# Side-chain swaps in an antibody Fv against a HIT domain-containing protein

Target, a HIT domain-containing protein: MIGCPFCEILQNKSREIIWEDGLSFAIRDAYPISPGHTLIIPKRHVDSFWDCTQDEKMSLISGADWIKEDLQISFPSVDGWNLGVNVGAAAGQSVFHVHLHVVPRFEGDVEDPTGGVRGSMPGEANYHSA

Starting Fv: VH: EVQLVQSGAEVKKPGESLKISCKGSGYRFTMHYIGWVRQMPGKGLEWMGMIRSYNSNAYYSEKFKVQVTISADKSISTAYLQWSSLKASDTAMYYCARSNPSLQSALDYWGQGTLVTVSS VL: DIVMTQTPLSLSVTPGQPASISCRSSQSLHNPFWPQELHWYLQKPGQSPQLLIYEASKRYSGVPDRFSGSGSGTDFTLKISRVEAEDVGVYYCMQYYQYPRTFGQGTKVEIK

The site centred on target residues K13 to E20, flanked by a largely nonpolar patch (P5, F6, I9, I27, A30) and a helix bearing W66, D70 and I73. Binder residues are marked HC (heavy chain) or LC (light chain) and numbered sequentially along each chain. All structures were modelled, and all effects on binding were predicted from them rather than measured. Each step was built on and compared with the best design so far, called the reference.

## The HC loops along target E16 to E20

Step 1 combined HC R28K, HC R52Y and LC W34F. The arginines had formed salt bridges with target D70 and E20, respectively, and the tryptophan had covered the nonpolar patch. The design underperformed heavily in silico. No reliable complex emerged, so the loss could not be traced to any one swap.

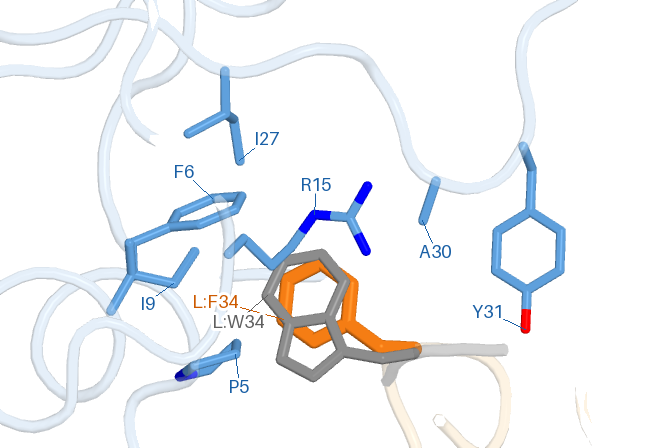
LC W34F beside target P5, F6, I9 and R15, with the old side chain in gray, the new one in orange and target residues in blue. These views use one predicted model apiece and draw its polar contacts as dashes; some don't hold up in repeat predictions, and the text doesn't count them.

Step 2 made HC R52K alone, replacing the arginine that lay against target I17 and paired with target E20. This was a far poorer predicted binder, with no dependable placement on the target. Positive charge was apparently insufficient, perhaps because lysine lacks arginine's broad, flat end group.

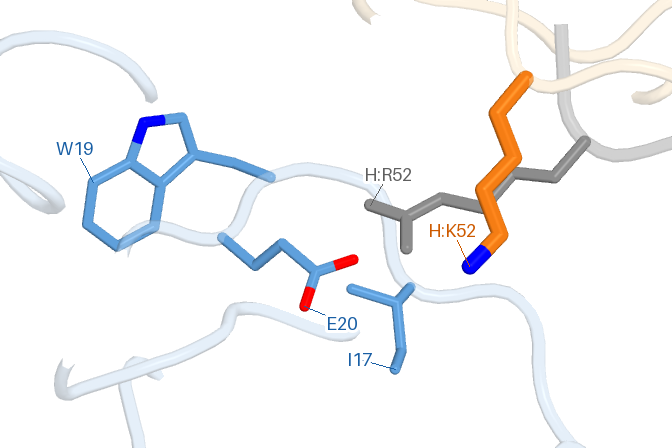
HC R52K with target I17, W19 and E20.

Step 3 paired HC Y33K with LC R101Q. The tyrosine had rested on target E16 and hydrogen-bonded to the target I17 backbone, while the arginine had bonded to the target K13 backbone. By the model, the variant was much less likely to bind. Its geometry was uncertain, but losing either backbone anchor could have contributed.

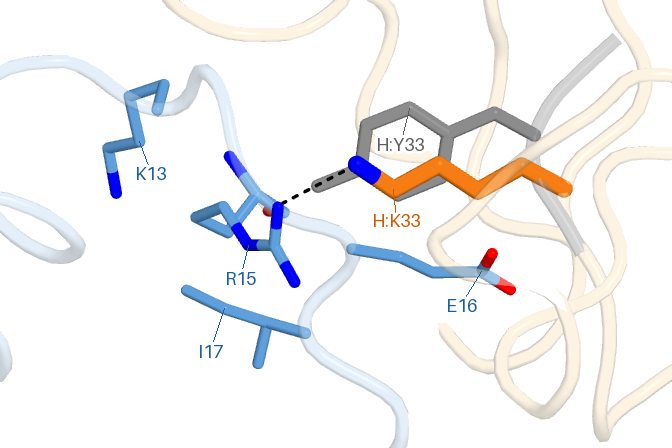
HC Y33K near target K13, R15, E16 and I17.

Step 4 introduced HC M31R, R52Y and S102D. The methionine had touched target I18, W66 and D70, the arginine target I17 and E20, and the serine had hydrogen-bonded to target R28. The combination outperformed the reference in silico and replaced it. HC R31 formed a salt bridge with target D70, and HC D102 formed one with target R28. HC Y52 gave up the bridge to target E20, instead lying against target I18 and bonding to its backbone. Better charge pairing probably helped, although the swaps' contributions could not be separated.

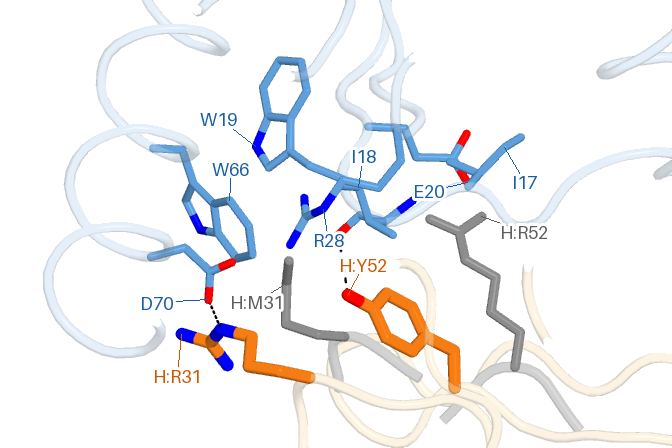
HC R52Y and M31R among target I18, E20, W66 and D70.

## The LC loops and the target's N-terminal region

In step 5, LC N31L accompanied LC W34F. The asparagine had made no lasting contact, whereas the tryptophan had spanned the nonpolar patch and target R15. The design was about equally likely to bind, by the model, and the reference stayed. LC L31 reached target P5, E8 and I9, and LC F34 held the patch except for target I27. Hydrogen bonds from HC S105 and LC Y96 to target E16 disappeared, so gains and losses may have cancelled.

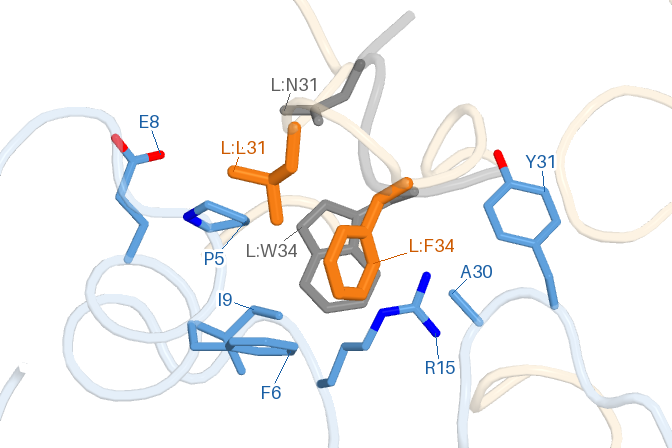
LC W34F and N31L facing target P5, F6, E8 and I9.

Step 6 brought together HC R28H, HC Y33F and LC W34D. HC R28 had engaged target D70, I73 and S74, HC Y33 target E16 and I17, and LC W34 the nonpolar patch. A much poorer predicted binder resulted, without a trustworthy structure. Placing a carboxylate against nonpolar residues was a plausible cost, as was removing the arginine's salt bridge or the tyrosine's hydroxyl.

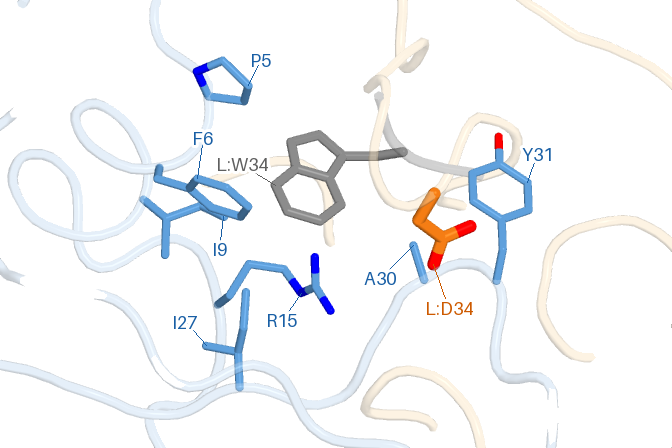
LC W34D with target P5, F6, I9, R15 and I27.

Step 7 made HC T30S and LC Y99L. The threonine had no persistent target partner, and the tyrosine had leaned on target K13. The model rated this design more likely to bind, and it became the reference. LC L99 still met target K13, and HC S30 stayed free of steady contact, so the contacts did not explain the gain.

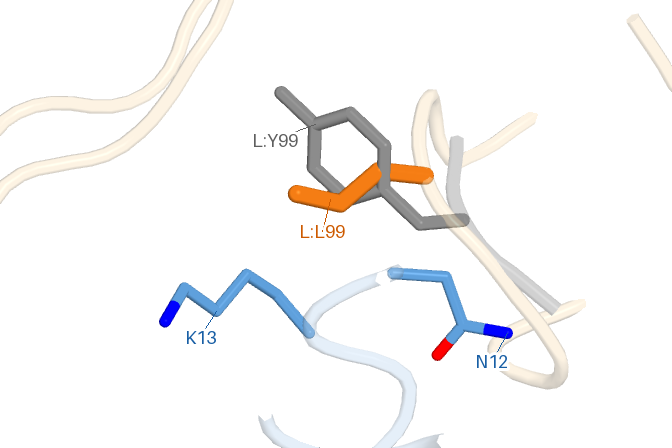
LC Y99L beside target N12 and K13.

Step 8 joined LC W34F to LC E37T, changing the tryptophan on the nonpolar patch and a glutamate that had formed a salt bridge with target R15. The pair underperformed in silico. LC T37 made no stable contact, and LC F34 retained only target P5, I9 and R15. Since the same phenylalanine had been tolerated in step 5, the lost bridge was a likely cause, though LC L31 was also absent here.

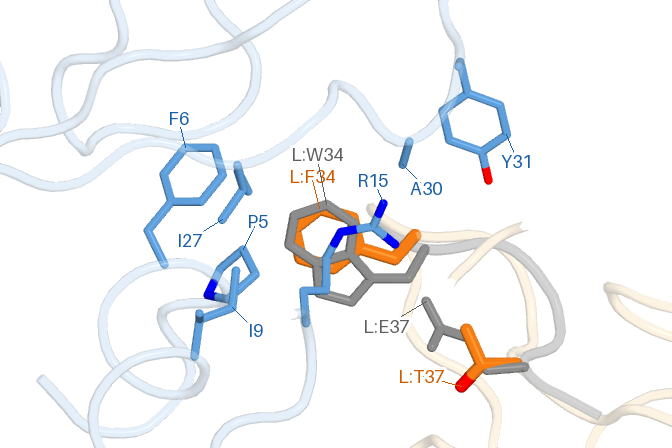
LC W34F and E37T around target P5, I9 and R15.

## The HC loops around target E16 and W66

Step 9 combined HC Y33G and Y54P. The first tyrosine had contacted target E16 and I17, and the second had both rested on and hydrogen-bonded to target W66. Binding became far less likely, by the model, and the Fv could not be placed with confidence. Both aromatic rings were gone, and glycine and proline may also have altered the loop shapes.

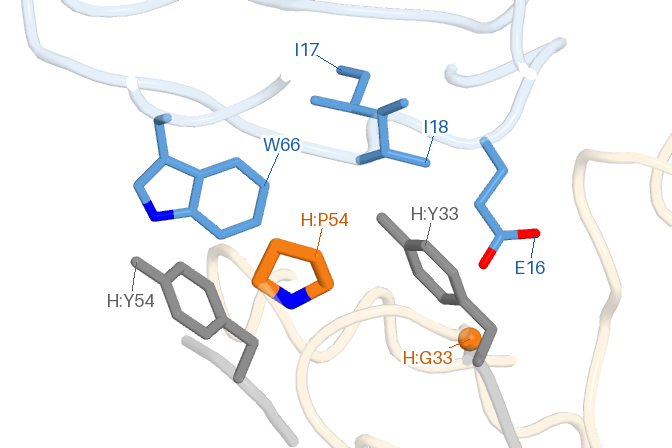
HC Y33G and Y54P with target E16, I17, I18 and W66.

Step 10 made HC R31N, Y33M and S105Y. The arginine had engaged target W66 and D70, while the tyrosine and serine had both touched target E16. This variant underperformed by a wide margin in silico and gave no credible complex. A lost salt bridge, a lost backbone bond to target I17 or crowding by the new tyrosine could each have played a part.

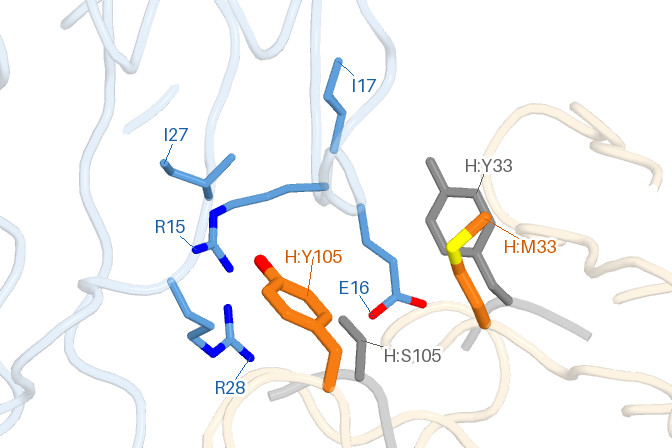
HC S105Y and Y33M near target R15, E16 and I17.

Step 11 comprised HC Y33Q, HC S53P and LC W34F. The tyrosine had held target E16 and I17, the serine had lacked a regular partner, and the tryptophan had occupied the nonpolar patch. The result was a far poorer predicted binder. HC Q33 still touched target E16 but missed the target I17 backbone, while LC Y96 lost target E16 and LC R101 lost its bond to target K13. The disturbance seemed to spread across the centre of the site.

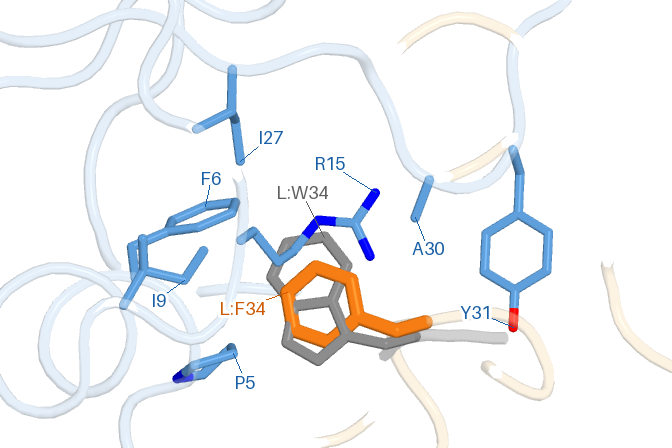
LC W34F alongside target P5, I9, R15, A30 and Y31.

Step 12 was the single swap HC S105V, at a serine that had touched and hydrogen-bonded to target E16. It gave a better predicted binder and was carried forward. The valine itself had no sustained target contact, although HC P101 now rested on target E16. Valine may have favored a more suitable loop shape, but the contacts offered no direct explanation.

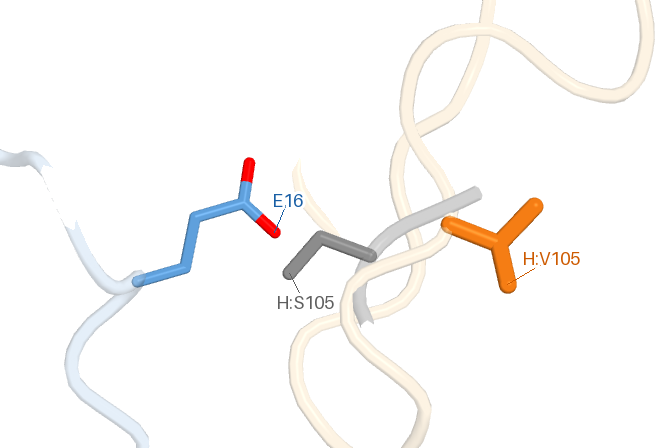
HC S105V and target E16.

Step 13 introduced HC Y54L, HC S99R and LC E37N. The original residues had, respectively, hydrogen-bonded to target W66, hydrogen-bonded to target E16 and paired with target R15. In silico, the design underperformed severely, and its binding mode was unresolved. Arginine may have been too large for the serine's place despite its complementary charge, and the other swaps removed polar partners.

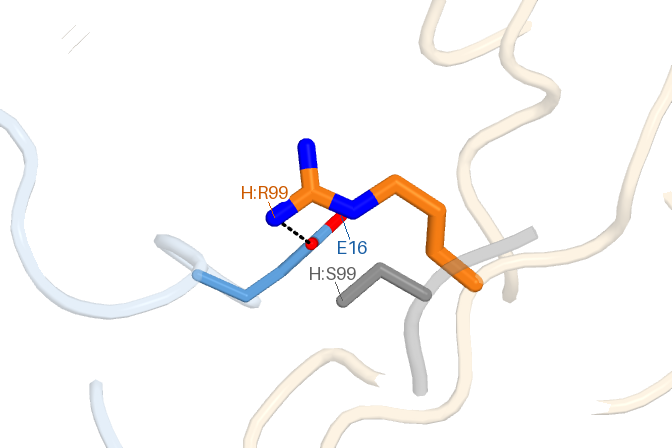
HC S99R next to target E16.

Step 14 paired HC S99H with LC Q98F, replacing the serine bonded to target E16 and a glutamine lying against target N12. By the model, this design was much less likely to bind. HC H99 kept a hydrogen bond to target E16 and pressed against it, while LC F98 only grazed target N12. Added bulk may have fitted poorly at either position, though these modest contact changes did not account for so large a drop.

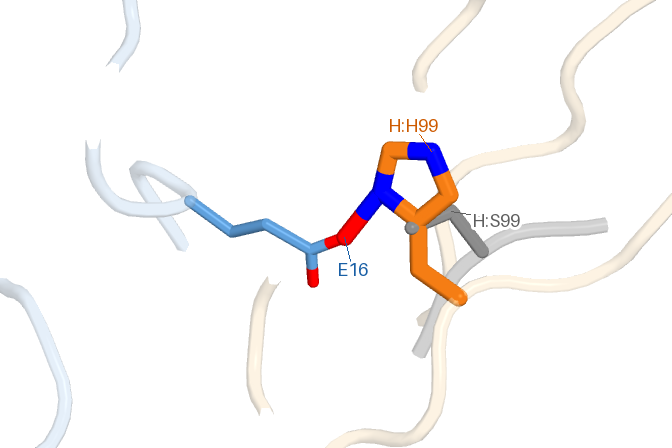
HC S99H next to target E16.

Step 15 made HC Y33R alone, at the tyrosine that lay on target E16 and bonded to the target I17 backbone. The swap produced a far poorer predicted binder. Arginine kept the backbone bond and even formed a salt bridge with target E16, but HC Y52 lost target I18 and HC Y54 lost its hydrogen bond to target W66. The tyrosine therefore seemed to help position its neighbours, consistent with the losses in every earlier design that replaced it.

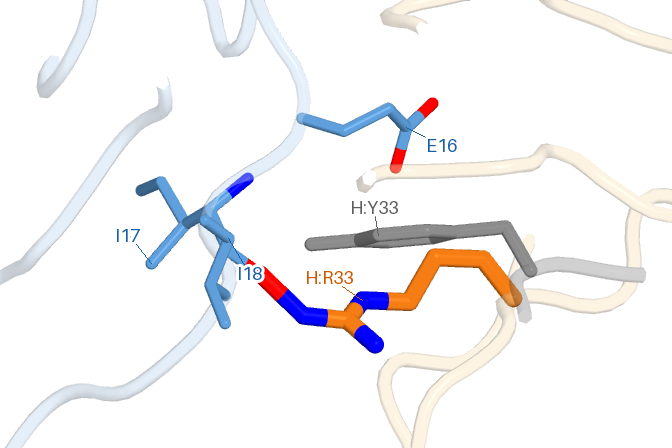
HC Y33R with target E16, I17 and I18.

## LC CDR1 and the nonpolar patch

Step 16 combined LC W34R and L99Q. The tryptophan had covered the patch and target R15, and the leucine had touched target K13 and shared a backbone hydrogen bond with target N12. The variant underperformed greatly in silico. LC R34 lost the nonpolar contacts and sat close to the positive target R15, while LC Q99 kept target K13 but lost the backbone bond. Charge repulsion and an uncovered patch probably contributed.

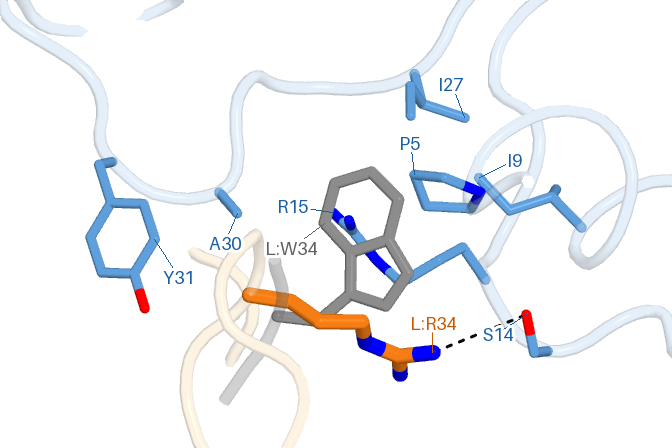
LC W34R near target P5, I9, R15 and Y31.

Step 17 applied LC N31L and W34F to the current reference, in which the asparagine only brushed target E8 and the tryptophan spanned the patch. The design outperformed that reference in silico and took its place. LC L31 lay against target P5, E8 and I9, LC F34 preserved the tryptophan's contacts, including target I27, and LC Y97 gained a hydrogen bond to target E8. Fuller coverage of the patch was a plausible reason. The same pair had been neutral in step 5, suggesting that its value depended on the swaps adopted since.

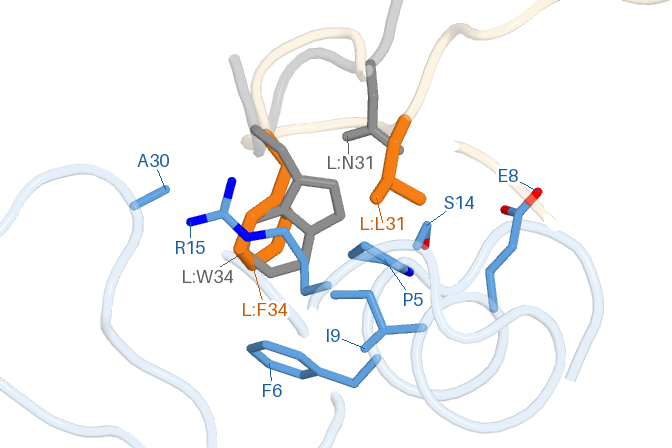
LC W34F and N31L against target P5, F6, E8, I9 and A30.

## The interface as a whole

The step 17 design was the best overall and a far better predicted binder than the start, with a confidently modelled interface. It carried HC T30S, M31R, R52Y, S102D and S105V, together with LC N31L, W34F and Y99L.

Final Fv: VH: EVQLVQSGAEVKKPGESLKISCKGSGYRFSRHYIGWVRQMPGKGLEWMGMIYSYNSNAYYSEKFKVQVTISADKSISTAYLQWSSLKASDTAMYYCARSNPDLQVALDYWGQGTLVTVSS VL: DIVMTQTPLSLSVTPGQPASISCRSSQSLHLPFFPQELHWYLQKPGQSPQLLIYEASKRYSGVPDRFSGSGSGTDFTLKISRVEAEDVGVYYCMQYYQLPRTFGQGTKVEIK

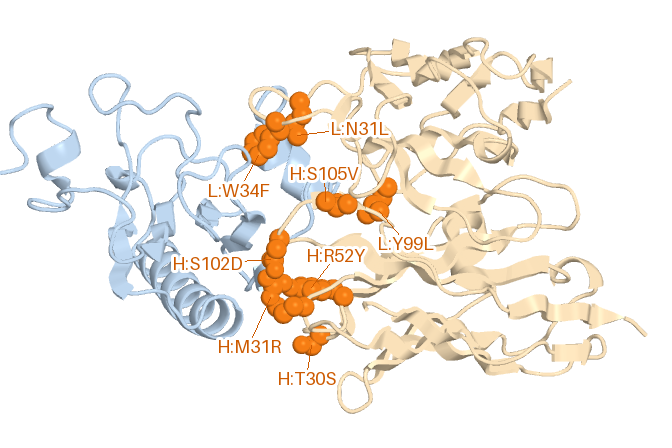
The final complex, with the target in pale blue, the binder in pale orange and side chains that differ from the start as orange spheres.

At the centre of the site, the predictions favored tyrosine at HC 33 against target E16 and I17, accompanied by HC Y52 on target I18, HC Y54 on target W66, a small hydrogen-bonding serine at HC 99 and valine at HC 105. Around this core they favored complementary charges: arginines at HC 28 and 31 for target D70, aspartate at HC 102 for target R28 and glutamate at LC 37 for target R15. The nonpolar patch was best served by leucine at LC 31 with an aromatic ring at LC 34, and leucine at LC 99 suited target K13. Most of these preferences came from combined swaps, with those at HC 33 and 105 tested most directly.

The predictions disfavored replacing HC Y33, even with a residue that added a salt bridge, and placing lysine at HC 52. On the less direct evidence of combined swaps, they also argued against bulk at HC 99, either charge at LC 34 and loss of the acid at LC 37.